Reading a nanobody interface, edit by edit

Our target is a bacterial DUF1737 domain-containing protein, possibly just one domain of it: MPKYYIKSGQIKFILDSPDETSAILAALKHYKGKGMVTGPKICVSETGFDYNDKSICDDTDKYMKKV

Our starting binder is a nanobody of 126 residues: QVQLVESGGGLVQAGGSLRLSCAASGNTFFTGAMGWYRQTPGSQRELVATIDVADGDYAGNTNYVDSVKGRFTISGDNAKNTVYLQMSSLKPEDTAVYYCNLRKRGRFTGRTYDYWGQGTQVTVSS

The predicted pose of the binder on its target:
């Protein structure tokens, strides 16, 4: 399974997952109720958190509605 | 993390009808497509029908292989995470194992993620 590096606001999460959408939802579910604040964008990479100009991001709320 | 379970296959006389179902479980929030493929022994798996999925909703375009147009209809039920293939006017040439497919297109990584069911046999007797 690929390894994903997921960041949004205060959260940074690393996990292995069969696909990227499953990784995102698992990361958001992990932090739900822990008091950490997501940002307006959620970004995903397979190579680490220092992927600034090459990362792809989407609106966090789109995925939070599924958590 | 997605599982697909087909049902509704069986034996039917030529000219008859069957409805196949494919229930998806696990993470079904995705953009991509779901569809049906079929295979006979000694041949490659053939596309039968697809339905586009946008953010988990079965509201997109449908596509069919020419040999089933006008006879087969693909549809989805968002509430049940289920895709159907209504097969009518069945011919012996439709005899095959029918497989459900779920394809996610990854917007972040550009990867395609494919999930397959175990298949359901459809046999059309003359």
């Amino acid at each position: 399974m690929p390894k994903y590096y997921i960041k949004s606001g205060q959260i940074k999460f690393i996990l292995d997952s069969p696909d990227e959408t499953s990784a995102i939802l698992a990361a958001l579910k992990h932090y739900k109720g822990k008091g950490m604040v997501t940002g307006p964008k959620i970004c995903v990479s397979e190579t680490g958190f220092d992927y600034n100009d090459k990362s792809i991001c989407d609106d966090t709320d789109k995925y939070m509605k599924k958590v | 993390q997605v599982q697909l379970v087909e049902s509704g296959g069986g034996l039917v006389q030529a000219g008859g009808s069957l409805r196949l179902s494919c229930a998806a479980s696990g993470n079904t929030f995705f953009t991509g497509a779901m569809g049906w493929y079929r295979q006979t022994p000694g041949s490659q798996r053939e596309l039968v029908a697809t339905i586009d999925v946008a953010d988990g909703d079965y509201a997109g375009n449908t596509n069919y292989v020419d040999s089933v147009k006008g006879r087969f209809t693909i549809s989805g039920d968002n509430a049940k995470n289920t895709v159907y293939l209504q097969m009518s006017s069945l011919k012996p040439e439709d005899t095959a194992v029918y497989y459900c497919n779920l394809r996610k297109r990854g917007r972040f990584t550009g990867r395609t993620y494919d999930y397959w069911g175990q298949g359901t046999q459809v046999t059309v007797s003359s």

Everything you are about to see, structures and binding outcomes alike, comes from modeled complexes, and none of it is measured. We number each chain sequentially, so these are not standard antibody numbers.

Let's look at the site. The target has an acidic stretch, D19 and E20, where a loop runs into a helix. Nearby are a largely hydrophobic surface around I24, V44 and I56, the acids E46 and D58, and a helical face carrying K62, Y63 and K66.

The binder meets all this mostly with CDR3. Its F108 lies on the hydrophobic surface, while K104, R107 and R111 form salt bridges with target D19, D58 and E46, respectively. Its T109 and Y113 engage target Y4 and E20, and its Y115 reaches D19. Elsewhere, binder N27 and F29 in CDR1, D55 in CDR2 and Q1 in the framework complete the interface.

Every edit is made on the binder, and we compare each design with the best so far, which we call the template.

Design 1. When you put G106K+F108H into the binder, predicted affinity for the target falls sharply. In the template, G106 just grazes target E20, while F108 rests against E20, I24, V44, I56, C57, D58 and Y63. The variant has no reliable pose, so we cannot read its contacts. A smaller, more polar histidine probably suits that surface poorly, and lysine may not fit where glycine does, but we cannot separate the two effects.

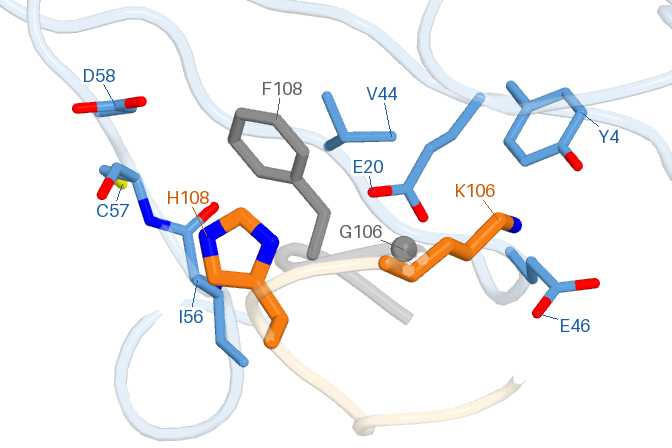
G106K+F108H, laid onto the earlier pose near target E20, V44, I56 and D58, with old side chains in gray, new ones in orange and target residues in blue. Dashes in these pictures mark polar contacts in a single prediction; a bond that most other predictions lack is treated as absent in the text.

Design 2. The G106V variant's computed affinity for the target drops steeply, and again the model cannot place the binder with confidence. The faint contact between G106 and target E20 hardly explains this. Glycine can take backbone angles that a branched valine cannot, so the CDR3 loop may need its flexibility or its small size here.

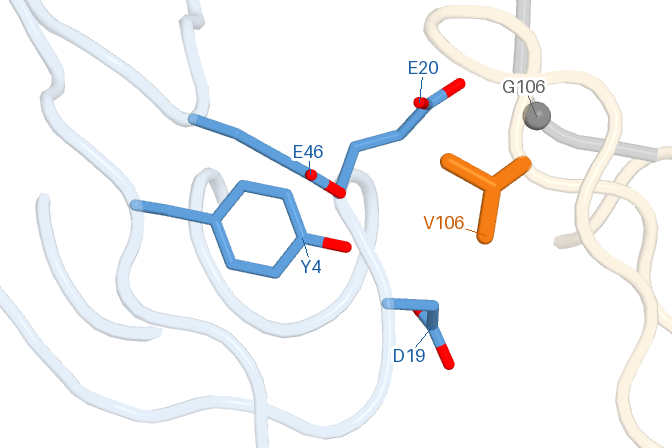
G106V, with target Y4, D19, E20 and E46.

Design 3. The N27D+Y115F variant is predicted to associate with the target less readily than the template. Before the edits, N27 hydrogen-bonds to target S22 and Y115 to target D19; afterward, we have no trustworthy pose. Phenylalanine lacks the hydroxyl that tyrosine offers an acid, and aspartate adds a charge to CDR1. This design alone cannot tell us which matters.

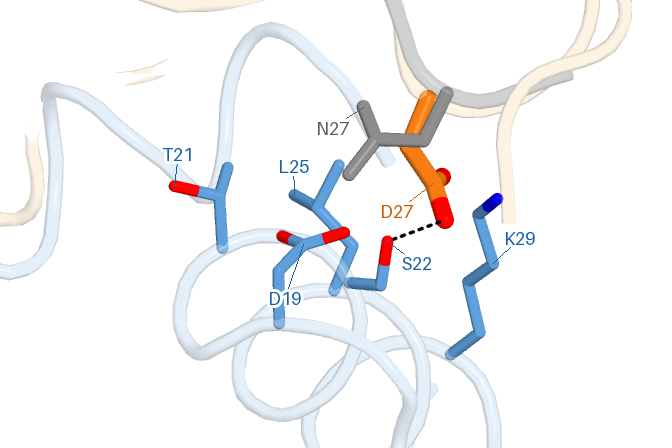
The N27D edit of this pair, with target D19, T21, S22, L25 and K29.

Design 4. When K104R is introduced into the template, modeled binding declines dramatically. K104 lies against target D19 and forms a salt bridge with it, and you might expect arginine to do the same. Yet no dependable pose emerges. Perhaps the broad guanidinium group fits badly here; in any case, keeping the charge is not enough.

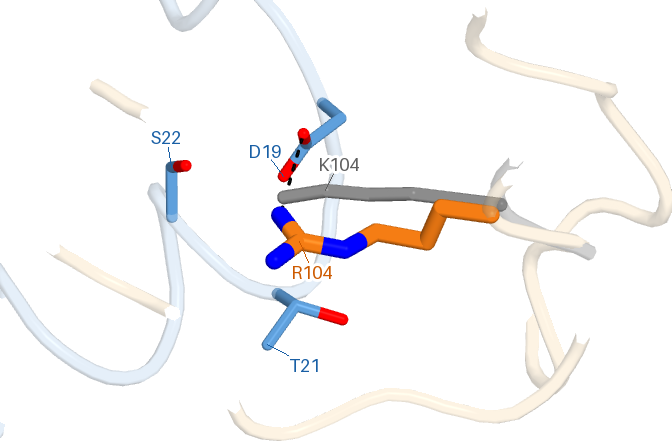
K104R, with target D19, T21 and S22.

Design 5. It seems from the model that the F29V variant binds the target less strongly than the template. The F29 ring spreads across target K62, Y63 and K66, whereas valine only brushes K66. Binder F108 picks up target I42, but K104 no longer nestles against D19, nor Y113 against P18. Valine is probably too short to cover this helical face. So far, the starting binder remains our template.

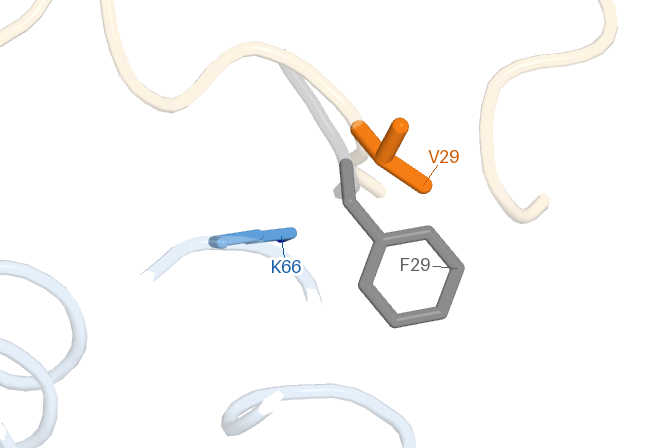
F29V beside target K66, with the old binder laid onto the new pose.

Design 6. With K104E+R107K, the predicted outcome is a more stable complex. K107 does what the arginine did, keeping the salt bridge to target D58 and the backbone hydrogen bond to E20. E104 gives up the salt bridge to target D19 and puts a negative charge near D19 and E20, which looks unfavorable. But it still lies against D19, and it gains a hydrogen bond to T21. Binder D55 also settles against target K62. The new hydrogen bond may outweigh the repulsion, though we cannot credit either edit from this design alone. Both go forward into the new template.

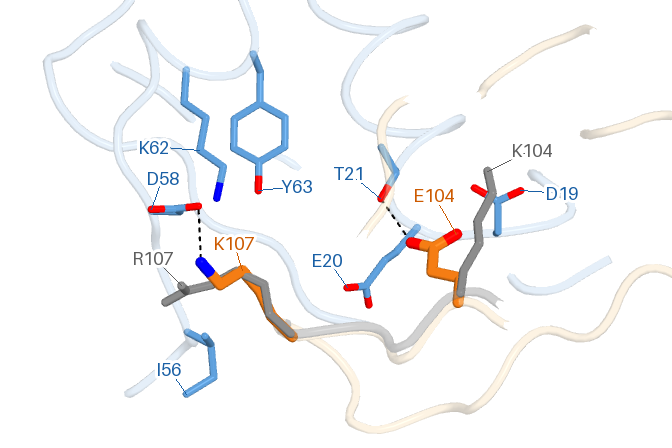
K104E+R107K, with target D19, E20, T21, D58 and K62.

Design 7. When you put N27I into the binder, its expected affinity falls. N27 touches target T21 and hydrogen-bonds to S22. Isoleucine cannot make that side-chain bond and finds no lasting contact of its own, and binder E104 loses its packing against target D19. This position appears to call for a polar group.

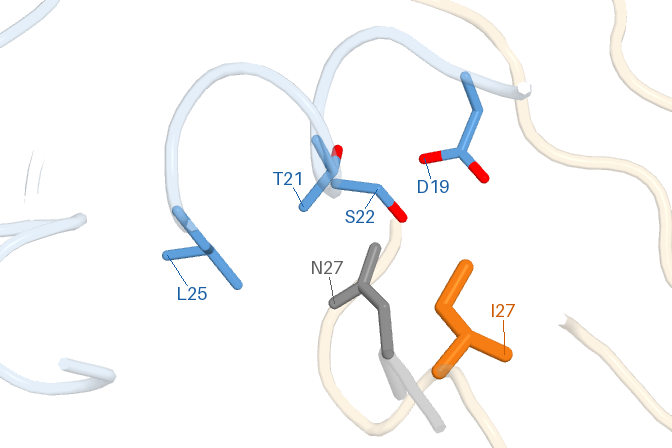
N27I, with target D19, T21, S22 and L25.

Design 8. The F108R variant's predicted affinity decreases drastically, and its pose is uncertain. Arginine might look attractive with target E20 and D58 so close. But the phenylalanine also covers I24, V44, I56 and Y63, and burying a charge among those side chains is likely to be costly. The neighborhood is acidic, but this particular spot seems to prefer a nonpolar ring.

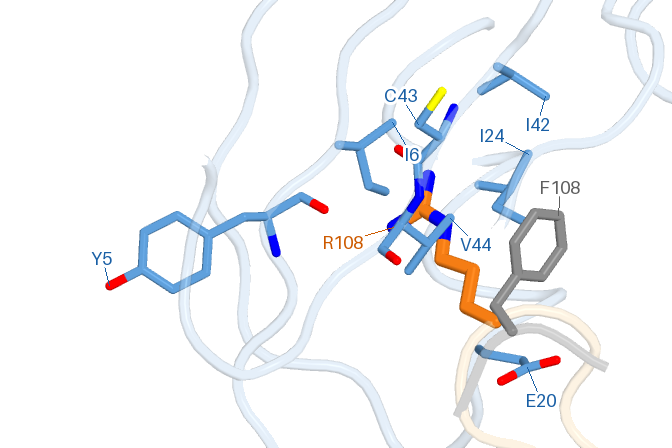
F108R, laid onto the earlier pose near target E20, I24, I42 and V44.

Design 9. The D55Y+K107Y variant is computed to associate with the target far less readily than the template. D55 pairs with target K62, and K107 with target D58. Tyrosines can make neither salt bridge, and the model settles on no convincing pose. Lost charge pairing is a plausible cause, as is the added bulk, and we cannot divide the blame between the positions.

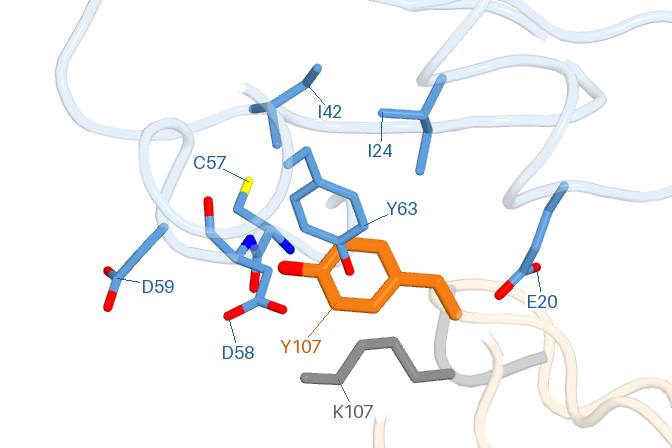
The K107Y edit of this pair, laid onto the earlier pose near target E20, C57, D58 and Y63.

Design 10. When F29M+E104T is introduced into the template, predicted binding declines. Methionine keeps the phenylalanine's contacts with target K62, Y63 and K66, and adds T21. Threonine holds on to nothing, where glutamate reached D19 and T21. Binder N27 gains a hydrogen bond to target D19, but Y113 loses its packing with P18 and E20. The contacts point toward a side chain too short at 104, although methionine may also be a poorer fit than the ring.

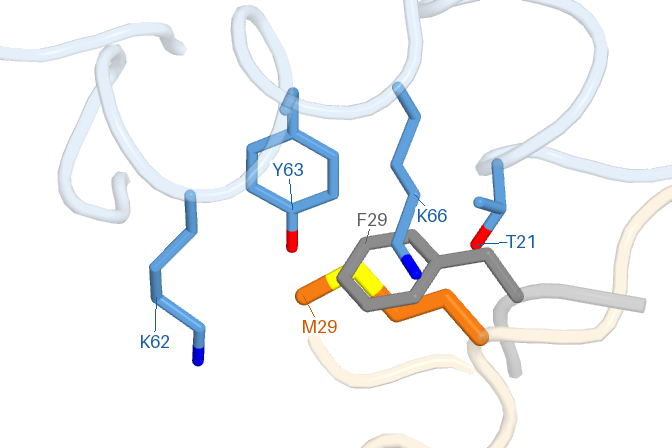
The F29M edit of this pair, with target T21, K62, Y63 and K66.

Design 11. It seems that the R111M variant, as modeled, binds much less strongly than the template. R111 lies along target E46 and forms a salt bridge with it. Methionine offers a long side chain without the charge, and the binder can no longer be placed reliably. Since this is a single edit, it is good reason to suspect that the charge pair matters.

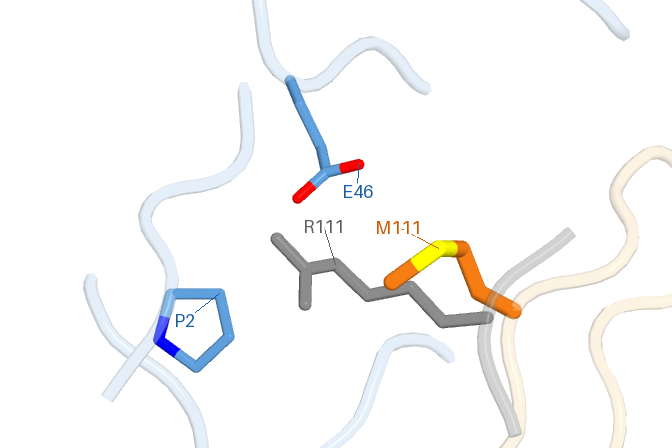
R111M, laid onto the earlier pose near target P2 and E46.

Design 12. N27D, now by itself, is predicted to stabilize the complex. Aspartate keeps the hydrogen bond to target S22 and lies against S22 and L25, where asparagine leaned on T21. New backbone hydrogen bonds join binder Q1 to target D19 and binder F29 to target T21. A carboxylate is a good acceptor for a serine, and it may help seat this whole edge of the binder. We carry N27D forward. Looking back at design 3, suspicion now falls on Y115F, with the caution that the template there was different.

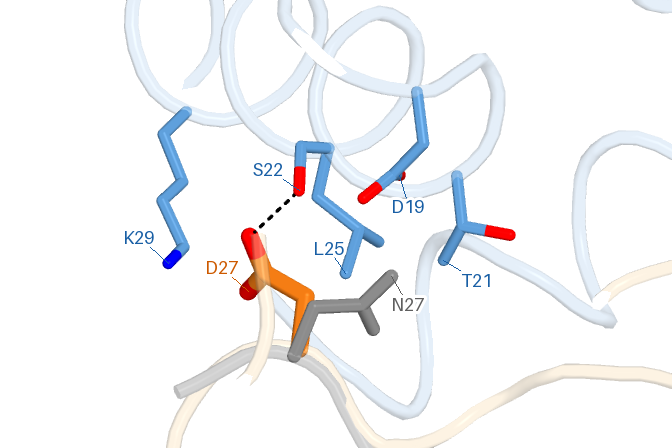
N27D, with target D19, T21, S22, L25 and K29.

Design 13. When you put F29S into the binder, computed affinity plunges. Of the ring's contacts with target K62, Y63 and K66, serine retains only a light touch on K66, and the backbone bond to T21 goes too. Binder Q1 lets go of target P18 and D19, and D27 loses its bond to S22. In CDR3, F108 gains target I42 and Y113 bonds to the E20 backbone, but this evidently does not compensate. F29 may well steady its neighbors.

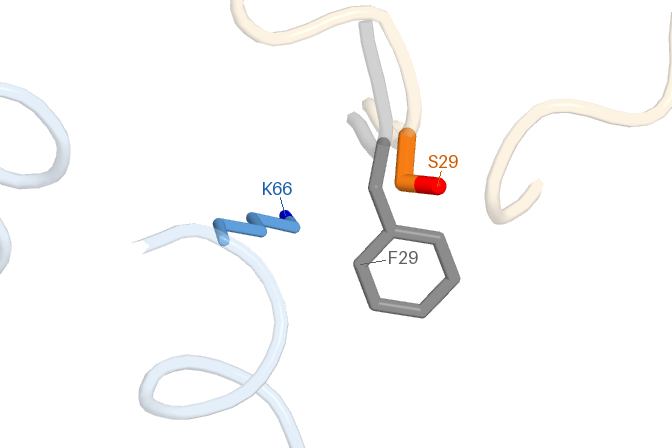
F29S beside target K66, with the old binder laid onto the new pose.

Design 14. The K107R variant's predicted affinity is essentially maintained. Both side chains form the salt bridge to target D58, both sit near the like charge of K62, and the backbone bond to E20 persists. Arginine adds some packing against D58, to no clear benefit, so the template keeps lysine. Because this reverses half of design 6, it suggests that the gain there came mainly from K104E.

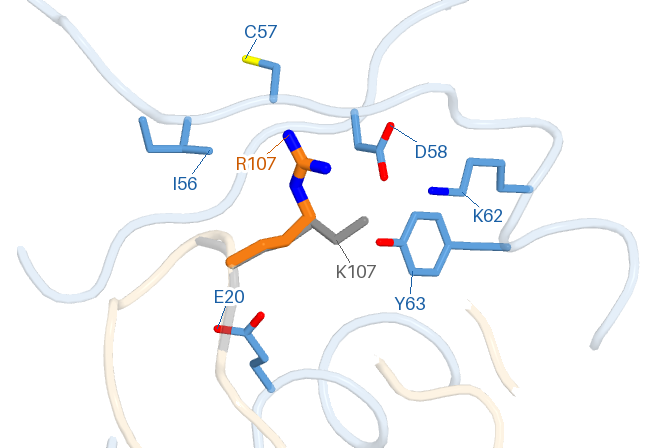
K107R, with target E20, I56, C57, D58, K62 and Y63.

Design 15. The E104Y variant is expected to associate with the target more readily than the template. Glutamate hydrogen-bonds to target T21 and its backbone, but sits close to the acids D19 and E20. Tyrosine keeps those bonds, removes the like charge, and both rests on D19 and hydrogen-bonds to it. Binder F108 also gains target I42, and Y113 bonds to the E20 backbone. A long, neutral side chain with a hydroxyl seems able to satisfy D19 and T21 together. Y104 joins the template.

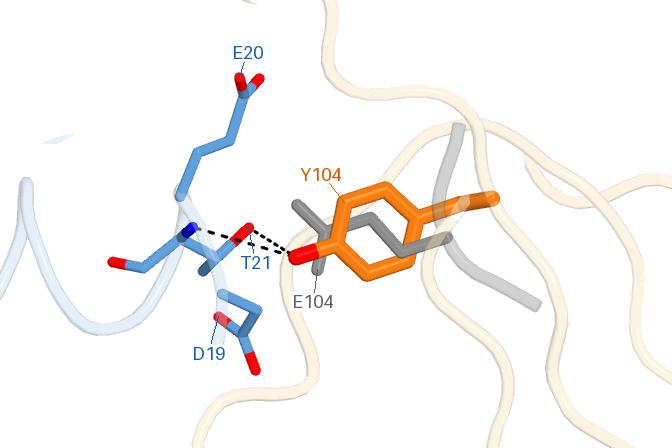
E104Y, with target D19, E20 and T21.

Design 16. When Y113R+Y115L is introduced into the template, modeled binding declines severely. Y113 hydrogen-bonds to target Y4 and the E20 backbone, and lies over D19 and E20. Arginine trades all that for a salt bridge to D19 and a bond to the P18 backbone. Leucine loses Y115's bond to D19 and makes no stable contact, while binder Y104 loses its packing on D19 and its bonds to T21. We cannot rank the two edits, but a new salt bridge appears to be a poor exchange for this tyrosine network.

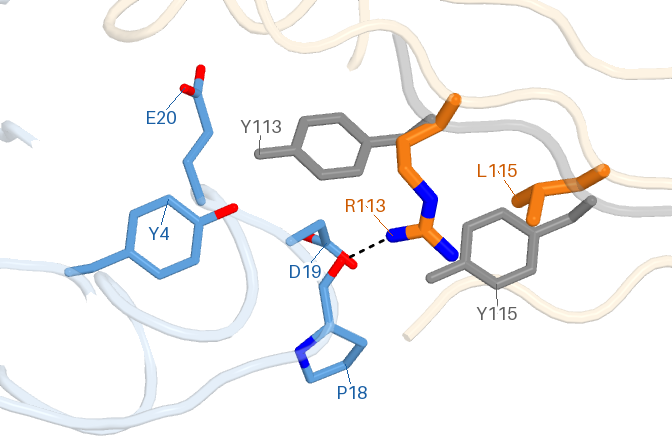
Y113R+Y115L, with target Y4, P18, D19 and E20.

Design 17. It seems that the F29A variant binds less strongly than the template in the prediction. Alanine still touches target K66 but loses K62, Y63 and the backbone bond to T21. Binder Y104 also slips, losing its packing on D19 and its bond to the T21 backbone. As with valine and serine, a small side chain probably leaves too much of the helix uncovered.

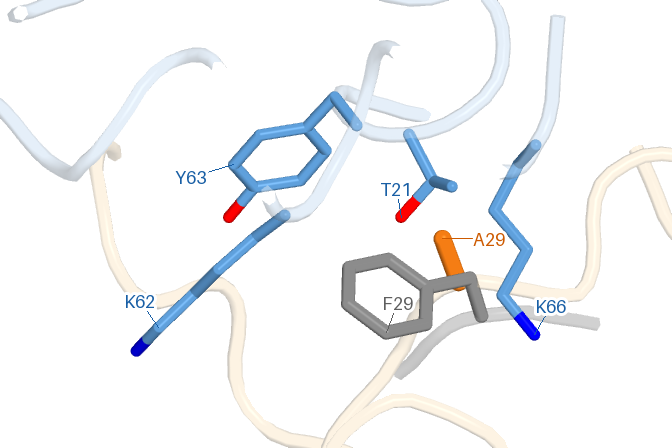
F29A, with target T21, K62, Y63 and K66.

That leaves design 15 as the best overall. It differs from the start by N27D+K104Y+R107K, its modeled interface is confident, and it is predicted to bind far better than the starting binder.

Here is its sequence: QVQLVESGGGLVQAGGSLRLSCAASGDTFFTGAMGWYRQTPGSQRELVATIDVADGDYAGNTNYVDSVKGRFTISGDNAKNTVYLQMSSLKPEDTAVYYCNLRYRGKFTGRTYDYWGQGTQVTVSS

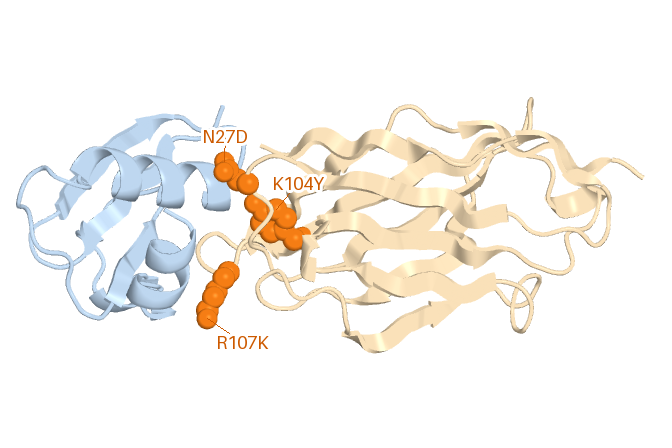
The whole final complex, with the target in pale blue, the binder in pale orange and the side chains that differ from the start as orange spheres.

So what does this target want? The predictions favor two aromatic anchors on the binder: F108 on the hydrophobic surface around target I24, V44 and I56, and F29 across target K62, Y63 and K66. They favor R111 opposite target E46, and either lysine or arginine at 107 opposite target D58. Binder D55 facing target K62 is worth keeping too, though we never see it edited alone.

Along the target's D19 to S22 stretch, the predictions favor well-placed hydrogen bonds: aspartate at binder position 27, tyrosine at 104 and, on the evidence of paired edits, tyrosines at 113 and 115. They disfavor replacing glycine at 106, shrinking 29, putting a hydrophobic side chain at 27, putting a charge at 108 or removing the one at 111. And they give no support to adding arginines simply because the site is acidic: next to target D19, the best design uses neutral tyrosines.